# Fitting an antibody Fv to flagellar assembly protein H

The binder covers a mostly helical, glutamate-rich surface of flagellar assembly protein H from Bacillota, with a hydrophobic patch among the charges. All structures and outcomes here are computed: each verdict comes from scoring a predicted interface, with nothing measured at the bench.

Target: MERIQEEMVKMSQDERDRYLYLREAMAASDRVSQLQSAENRGRREGKEEGRKEGIYQGKILTQISMIQKKVKKNKNLEQIVDELEEPMEEIKPIYDQVKQHPDKTAEEIYNLINNE

Starting Fv: VH: DVQLQESGPSLVKPSQTLSLTCSVTGDSVRYGIWSWIRKFPGNRLEYMGYVYLGRITSYNPSLKSRISITRDTSKNQYYLDLNSVTTEDTATYYCANLRYMYWGQGTLVTVSA VL: DIVLTQSPATLSVTPGNSVSLSCRASQSVSSHLHWYQQKSHESPRLLIKYASRSVSGIPSRFRGRGRGTRFRLSINSVETEDFGMYFCQQSSSSPLTFGGGTKLEIK

Here is the predicted structure of the unmutated complex.
Amino acid sequence: MERIQEEMVKMSQDERDRYLYLREAMAASDRVSQLQSAENRGRREGKEEGRKEGIYQGKILTQISMIQKKVKKNKNLEQIVDELEEPMEEIKPIYDQVKQHPDKTAEEIYNLINNE
Amino acid sequence: DVQLQESGPSLVKPSQTLSLTCSVTGDSVRYGIWSWIRKFPGNRLEYMGYVYLGRITSYNPSLKSRISITRDTSKNQYYLDLNSVTTEDTATYYCANLRYMYWGQGTLVTVSA
Amino acid sequence: DIVLTQSPATLSVTPGNSVSLSCRASQSVSSHLHWYQQKSHESPRLLIKYASRSVSGIPSRFRGRGRGTRFRLSINSVETEDFGMYFCQQSSSSPLTFGGGTKLEIK
Repeated sequence: MERIQEEMVKMSQDERDRYLYLREAMAASDRVSQLQSAENRGRREGKEEGRKEGIYQGKILTQISMIQKKVKKNKNLEQIVDELEEPMEEIKPIYDQVKQHPDKTAEEIYNLINNE
Repeated sequence: DVQLQESGPSLVKPSQTLSLTCSVTGDSVRYGIWSWIRKFPGNRLEYMGYVYLGRITSYNPSLKSRISITRDTSKNQYYLDLNSVTTEDTATYYCANLRYMYWGQGTLVTVSA
Repeated sequence: DIVLTQSPATLSVTPGNSVSLSCRASQSVSSHLHWYQQKSHESPRLLIKYASRSVSGIPSRFRGRGRGTRFRLSINSVETEDFGMYFCQQSSSSPLTFGGGTKLEIK
């Protein structure tokens, strides 16, 4: 705890934002892995599908929120891809919608994008 | 374990449409980015495109007038259609999810009169 | 499109020796450069992600370095199982592109 705080004080604002994003993304991945392990112990397919969809939705909502924050700071697509350390192909579709709809919430953006 | 498996014709005539299927087990095509990549003779790899987030697609500009990538979540499959092929499209075709590093084994498609 | 140029095209090495493979990008890809291995009759396998980050299940003799336009993959004490093709791939700009590959073969 204390060492992490010391490292964050030494970082620039952009470096701190990248660090926090990576840590949050890793924690989300760990939670997904834990839930998947519990589900493998014989849960019903219907409940398993709903849980997987909810976890996926949460991951995408987090990405939208992070992209919205960076767009608000006037960062361009290439900067955002670099700072989030995610592939351009995952970021660009979300970025385009965030730019096109600066007044929508992350949930509203998600509903626009995740239309089957 | 996640597995991807390509299927489709191994021989296609010039001017026809090349159609391939990727069957996925162990994960759902509803989530994530599902891609097609091809390897030409001489070991050159080309990223062809993907399907993502509902109906979002993105195609390599070199192919955009000829390529279509679609999915069927009920069958847990996604597809490649490449129109108007020529002998230059002879390659090994892979389906892949590069985020999680899953690749199919590849299928050689030869375009020949 | 970002062009990735790999050199050398072919690298012959005696097992036990170390090698370094080069990948150069036509413009900066920051750290969004990844390394793959492909052996005969196999699918590509990820070795290094984001220039230098390790991948679970990959031997520690594989190490990557670089940023911007210049990247290298090092293999310390090459083993017979390491022979095959090596590709770099960038994920900084659309479309994703691959290098032309380096063939690692026994000397």

Binder residues carry H: (heavy) or L: (light), and unprefixed residues belong to the target. Numbering runs sequentially along each chain.

Initially, CDR-H1 lies against Glu49 through Tyr56, CDR-H2 covers Ile60, Pro93 and Ile113, and the light chain follows Val81 through Glu89.

## Variant 1

The mutation is H:Tyr31 to Arg in CDR-H1. The tyrosine rests against Lys52, Glu53 and Tyr56 and hydrogen-bonds to the Glu53 backbone.

Predicted affinity increases, and the mutation is kept. Arginine still lies along Lys52 and Tyr56 but adds salt bridges to Glu49 and Glu53. Its long stem probably replaces the ring's packing while its charge complements the acidic helix.

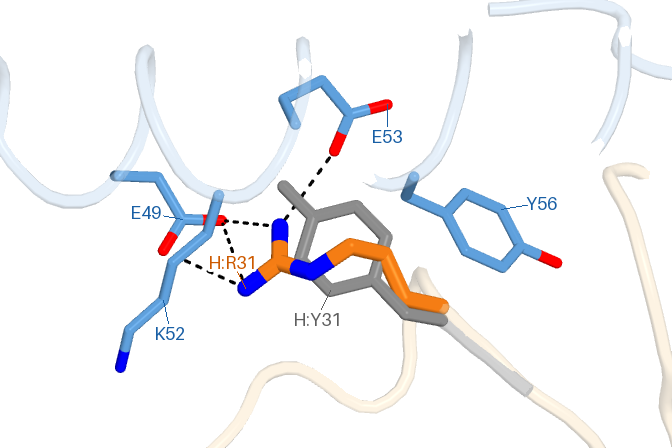
H:Tyr31 to Arg beside Glu49, Lys52, Glu53 and Tyr56, with the old side chain gray, the new one orange and target residues blue. Dashes in these pictures mark polar contacts in a single prediction; the text counts only contacts that most of the models share.

## Variant 2

H:Arg55 to Lys in CDR-H2 accompanies H:Arg99 to Trp in CDR-H3. H:Arg55 grazes Asn115, while H:Arg99 salt-bridges Glu86 and Glu90 near the like-charged Lys59.

The pair is inferior by the score and is dropped. Lysine meets Glu116 and tryptophan contacts Tyr56, Lys59, Ile60 and Glu90, but the salt bridges disappear, as does the hydrogen bond from the H:Gly32 backbone to Tyr56. Extra packing apparently cannot repay those polar losses.

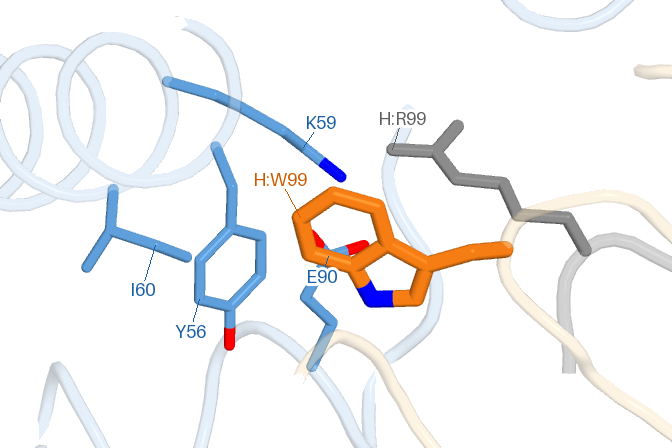
H:Arg99 to Trp near Tyr56, Lys59, Ile60 and Glu90, with the old binder overlaid on the new pose.

## Variant 3

L:Tyr50 to Gln replaces a CDR-L2 ring that touches Glu85 and Glu86 and hydrogen-bonds to the Glu85 backbone.

This is predicted to be neutral, and tyrosine stays. Glutamine hardly reaches Glu85, and L:His32 loses its bond to the Val81 backbone, suggesting that these contacts contribute little here.

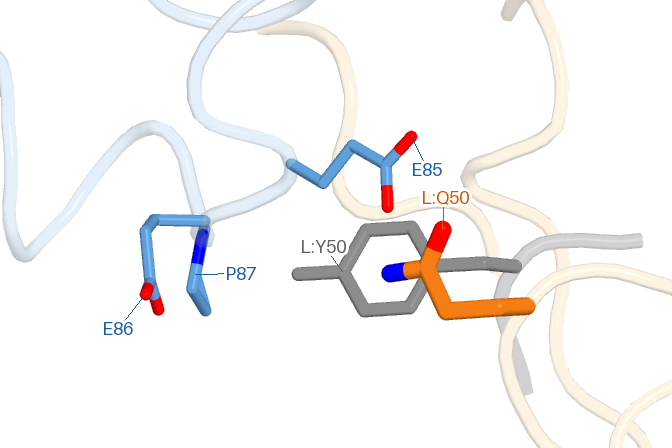
L:Tyr50 to Gln beside Glu85, Glu86 and Pro87.

## Variant 4

H:Tyr52 to Asn in CDR-H2 comes with L:Arg53 to His in CDR-L2. The tyrosine sits on Glu90 and Pro93, bonding to the Glu90 backbone, and the arginine pairs with Glu85.

Predicted affinity decreases, so neither is kept. Both replacements only skim the target. Lost ring packing, the lost salt bridge or both could be responsible.

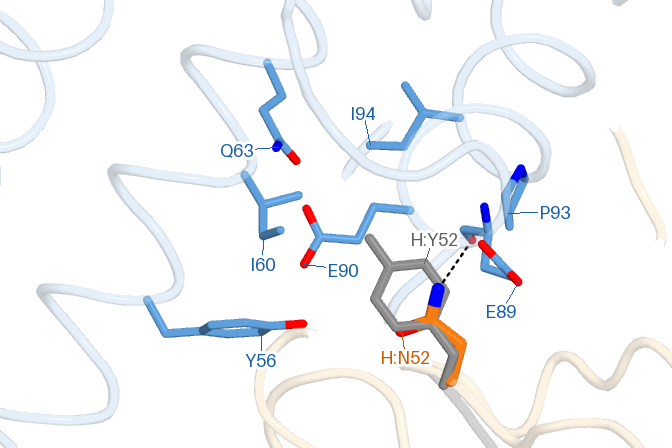
H:Tyr52 to Asn near Tyr56, Glu89, Glu90 and Pro93.

## Variant 5

L:Arg53 to Lys alters the Glu85 salt-bridge partner, and L:Leu96 to Val shortens a CDR-L3 residue touching Glu89.

The result is superior by the score and becomes the best design so far. Lysine preserves the salt bridge, while valine still touches Glu89 and adds a hydrogen bond to it through its own backbone. A shorter side chain may let the glutamate approach, though neither mutation can be credited separately.

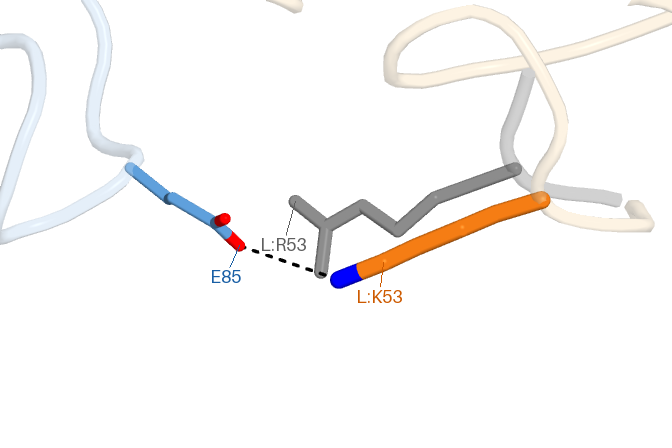
L:Arg53 to Lys beside Glu85.

## Variant 6

Here H:Tyr52 to Leu joins L:Val96 to Tyr. The outgoing tyrosine contacts Glu90 and Pro93, and the valine contacts Glu89.

Predicted affinity decreases sharply, and both are discarded. Leucine retains only Pro93. The new tyrosine touches Met88 and hydrogen-bonds to Glu89, but L:Ser91 loses its Pro87 packing and its backbone bond with Met88. The bulky ring may be displacing its own loop.

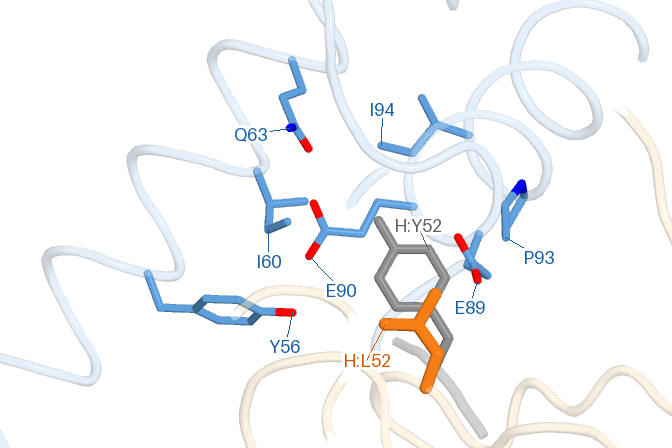
H:Tyr52 to Leu near Glu90, Pro93 and Ile94.

## Variant 7

This variant combines H:Arg31 to Tyr, L:His32 to Asp, L:Lys53 to Arg and L:Val96 to Tyr. H:Arg31 pairs with Glu49 and Glu53, and L:His32 in CDR-L1 touches Val81, Glu85 and Glu86. L:Lys53 and L:Val96 engage Glu85 and Glu89, respectively.

The set is far inferior by the score and is dropped. The binder cannot be placed reliably, so contacts offer no explanation. Removing positive charge and adding negative charge against an acidic surface is one plausible cause.

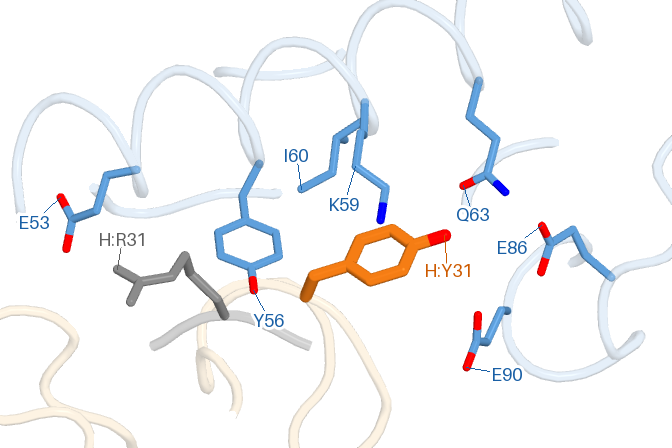
H:Arg31 to Tyr with Glu53, Tyr56, Lys59 and Glu90.

## Variant 8

H:Arg55 to Phe replaces a residue that only brushes Glu116.

The mutation is predicted to be deleterious, so arginine remains. Phenylalanine leans on Glu116, while H:Tyr52 loses its bond to the Glu90 backbone. The acidic C-terminus may prefer a positive neighbor even without a salt bridge.

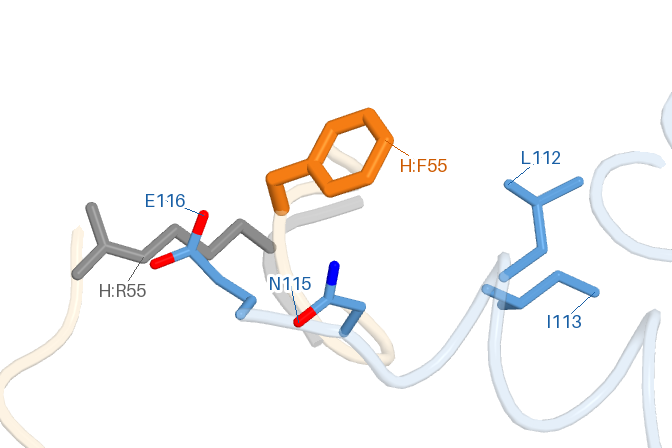
H:Arg55 to Phe near Ile113, Asn115 and Glu116.

## Variant 9

In CDR-L3, L:Ser92 to Trp changes a residue in marginal contact with Val81 and Met88.

Predicted affinity increases, and tryptophan is carried forward. It spreads across Glu78, Val81 and Asp82, probably covering surface that serine cannot reach. Nearby, L:His32 trades Glu85 packing for a bond to the Glu86 backbone.

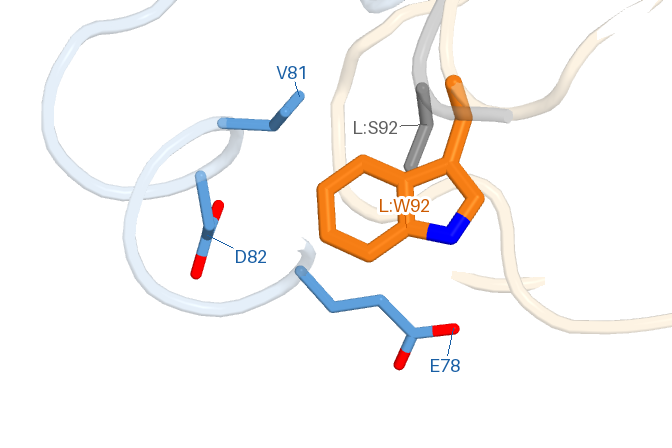
L:Ser92 to Trp beside Glu78, Val81 and Asp82.

## Variant 10

H:Leu53 to Tyr changes a CDR-H2 residue nestled among Tyr56, Ile60, Ile94 and Ile113.

By the score this is inferior, and leucine stays. Tyrosine gains Asn114 but gives up Ile94, and the hydrogen bonds from H:Tyr52 to Glu90 and L:Val96 to Glu89 vanish. The larger, more polar ring probably fits this hydrophobic patch less well.

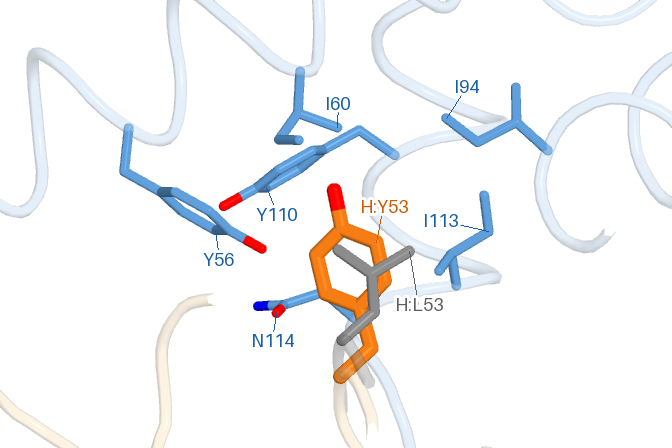
H:Leu53 to Tyr among Tyr56, Ile60, Ile94, Ile113 and Asn114.

## Variant 11

The mutations are H:Ile33 to Lys, H:Tyr52 to Phe, H:Met101 to Gly and L:His32 to Glu. H:Ile33 in CDR-H1 touches Glu89 and Glu90, and H:Tyr52 touches Glu90 and Pro93. H:Met101 in CDR-H3 has no lasting contact, while L:His32 bonds to the Val81 and Glu86 backbones.

Together they are predicted to be beneficial, and all enter the best design so far. The pose shifts. Lysine bonds to the Glu89 backbone, phenylalanine covers Pro93 and Ile94, and glycine remains unengaged. Glutamate lies against Pro87 and Met88 and bonds to the Met88 and Glu89 backbones, despite Glu89's like charge.

H:Leu53 leaves Ile60, gaining Asn114 and a backbone bond with Asn115. The benefit may come from this reseating as a whole.

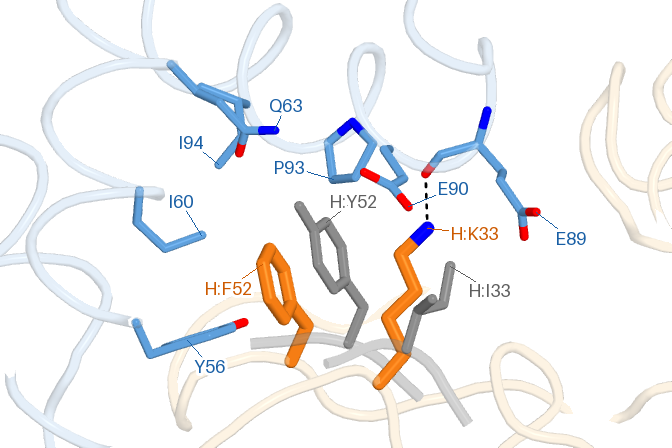
H:Tyr52 to Phe and H:Ile33 to Lys near Glu89, Glu90, Pro93 and Ile94.

## Variant 12

H:Ser28 to Ala and H:Ile56 to Leu accompany L:Glu32 to Ser and L:Tyr50 to Leu. H:Ser28 in CDR-H1 grazes Glu49, and H:Ile56 in CDR-H2 contacts Gln97 and Ile113. L:Glu32 holds the Met88 and Glu89 backbones, while L:Tyr50 now touches Pro87 and bonds to Glu89.

A large decrease in predicted affinity rules the set out. Alanine changes little, H:Leu56 keeps only Ile113, L:Ser32 scarcely reaches the target, and L:Leu50 rests on Glu86 and Pro87. Hydrogen bonds disappear at both light-chain positions and between CDR-H2 and the target's tail, which likely outweighs new salt bridges to Asp82 and Glu86.

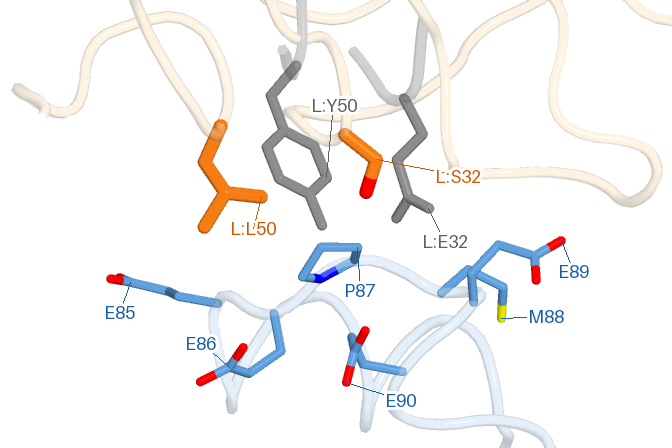
L:Glu32 to Ser and L:Tyr50 to Leu along Glu85 through Glu90.

## Variant 13

H:Phe52 to Tyr restores a hydroxyl to the ring lying on Pro93 and Ile94.

The reversal is predicted to be deleterious, so phenylalanine stays. Tyrosine retains Pro93 but loses Ile94, and H:Leu53 loses Asn114. In this pose, the site seems to prefer a wholly nonpolar ring.

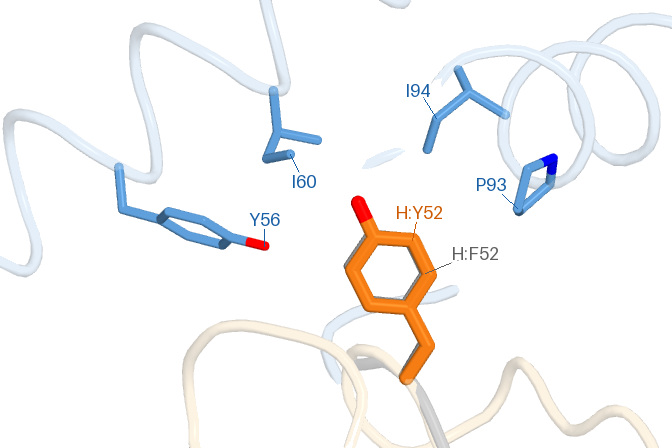
H:Phe52 to Tyr near Tyr56, Ile60, Pro93 and Ile94.

## Variant 14

H:Phe52 to Ile, H:Leu53 to Phe, H:Ile56 to Ser and L:Trp92 to Phe arrive together. The original heavy-chain residues cover Pro93, Ile94, Gln97, Ile113 and Asn114, and the tryptophan now sits on Met88.

This variant is markedly inferior by the score and is discarded. Its pose is too uncertain to read contacts from. Reshaping so much hydrophobic surface at once may spoil the fit.

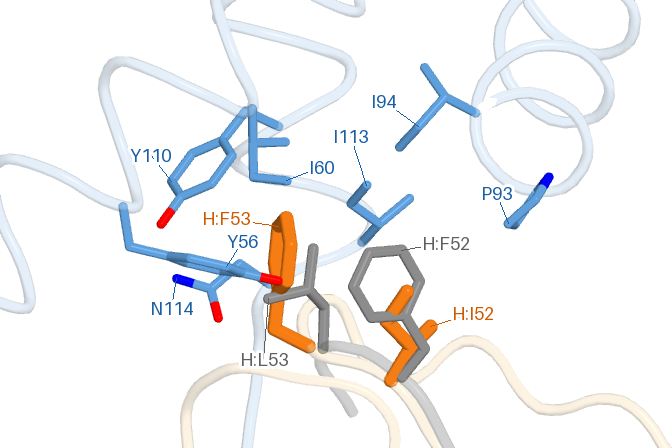
H:Leu53 to Phe and H:Phe52 to Ile near Pro93, Ile94 and Ile113, with the variant overlaid on the earlier pose.

## Variant 15

H:Arg55 to Tyr replaces a residue that now lies against Ile113 and shares a backbone hydrogen bond with it.

Predicted affinity decreases steeply, and arginine is retained. No trustworthy pose emerges to explain why. As with phenylalanine here, losing positive charge near the acidic tail may matter.

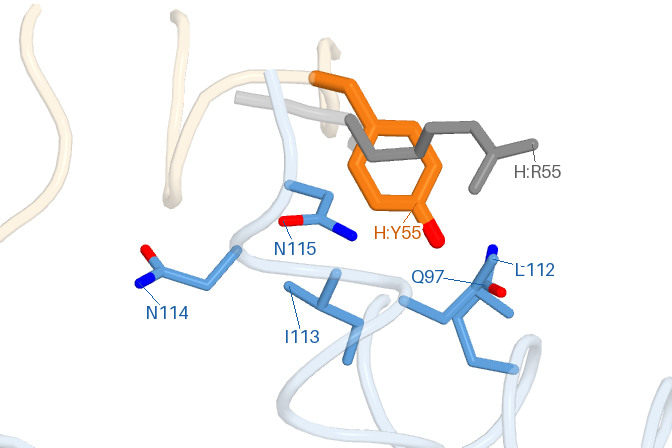
H:Arg55 to Tyr near Gln97, Ile113, Asn114 and Asn115.

## What this target wants

Variant 11 is the overall best, far superior to the start by the score and with a confidently predicted interface. Its new residues are H:Arg31, H:Lys33, H:Phe52, H:Gly101, L:Glu32, L:Lys53, L:Trp92 and L:Val96.

Final Fv: VH: DVQLQESGPSLVKPSQTLSLTCSVTGDSVRRGKWSWIRKFPGNRLEYMGYVFLGRITSYNPSLKSRISITRDTSKNQYYLDLNSVTTEDTATYYCANLRYGYWGQGTLVTVSA VL: DIVLTQSPATLSVTPGNSVSLSCRASQSVSSELHWYQQKSHESPRLLIKYASKSVSGIPSRFRGRGRGTRFRLSINSVETEDFGMYFCQQSWSSPVTFGGGTKLEIK

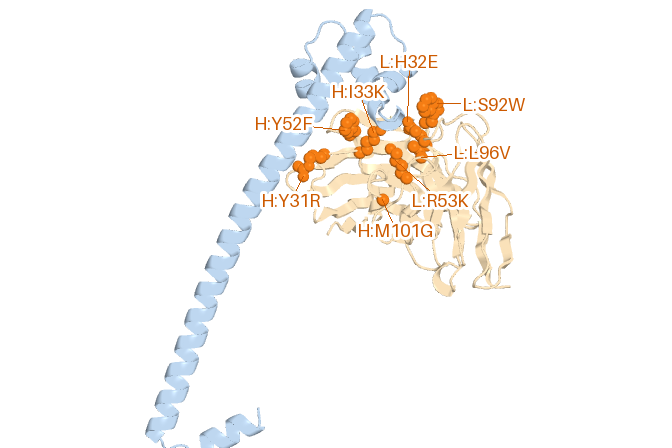
The final complex, with the target pale blue, the binder pale orange and side chains that differ from the start as orange spheres.

The predictions favor long, positive side chains facing the glutamates: H:Arg31 at Glu49 and Glu53, H:Arg30 at Glu53 and Glu116, and H:Arg99 at Glu90. Of these, only H:Arg31 is tested alone.

On the hydrophobic patch, they favor closely fitting nonpolar residues, with H:Phe52 on Pro93 and Ile94, and H:Leu53 and H:Ile56 on Ile113. H:Arg55 belongs beside them, holding the tail's backbone. From Pro87 to Glu89, the preferred design combines a broad aromatic, L:Trp92, with hydrogen-bonding partners at H:Lys33, L:Glu32, L:Tyr50 and L:Ser91, whose individual contributions in this pose remain uncertain.

The predictions discourage aromatics in place of H:Arg55 and tyrosine in place of H:Leu53 or, in the final pose, H:Phe52. Combined mutations also caution against tyrosine in place of L:Val96, and against trading salt bridges or backbone hydrogen bonds for bulk.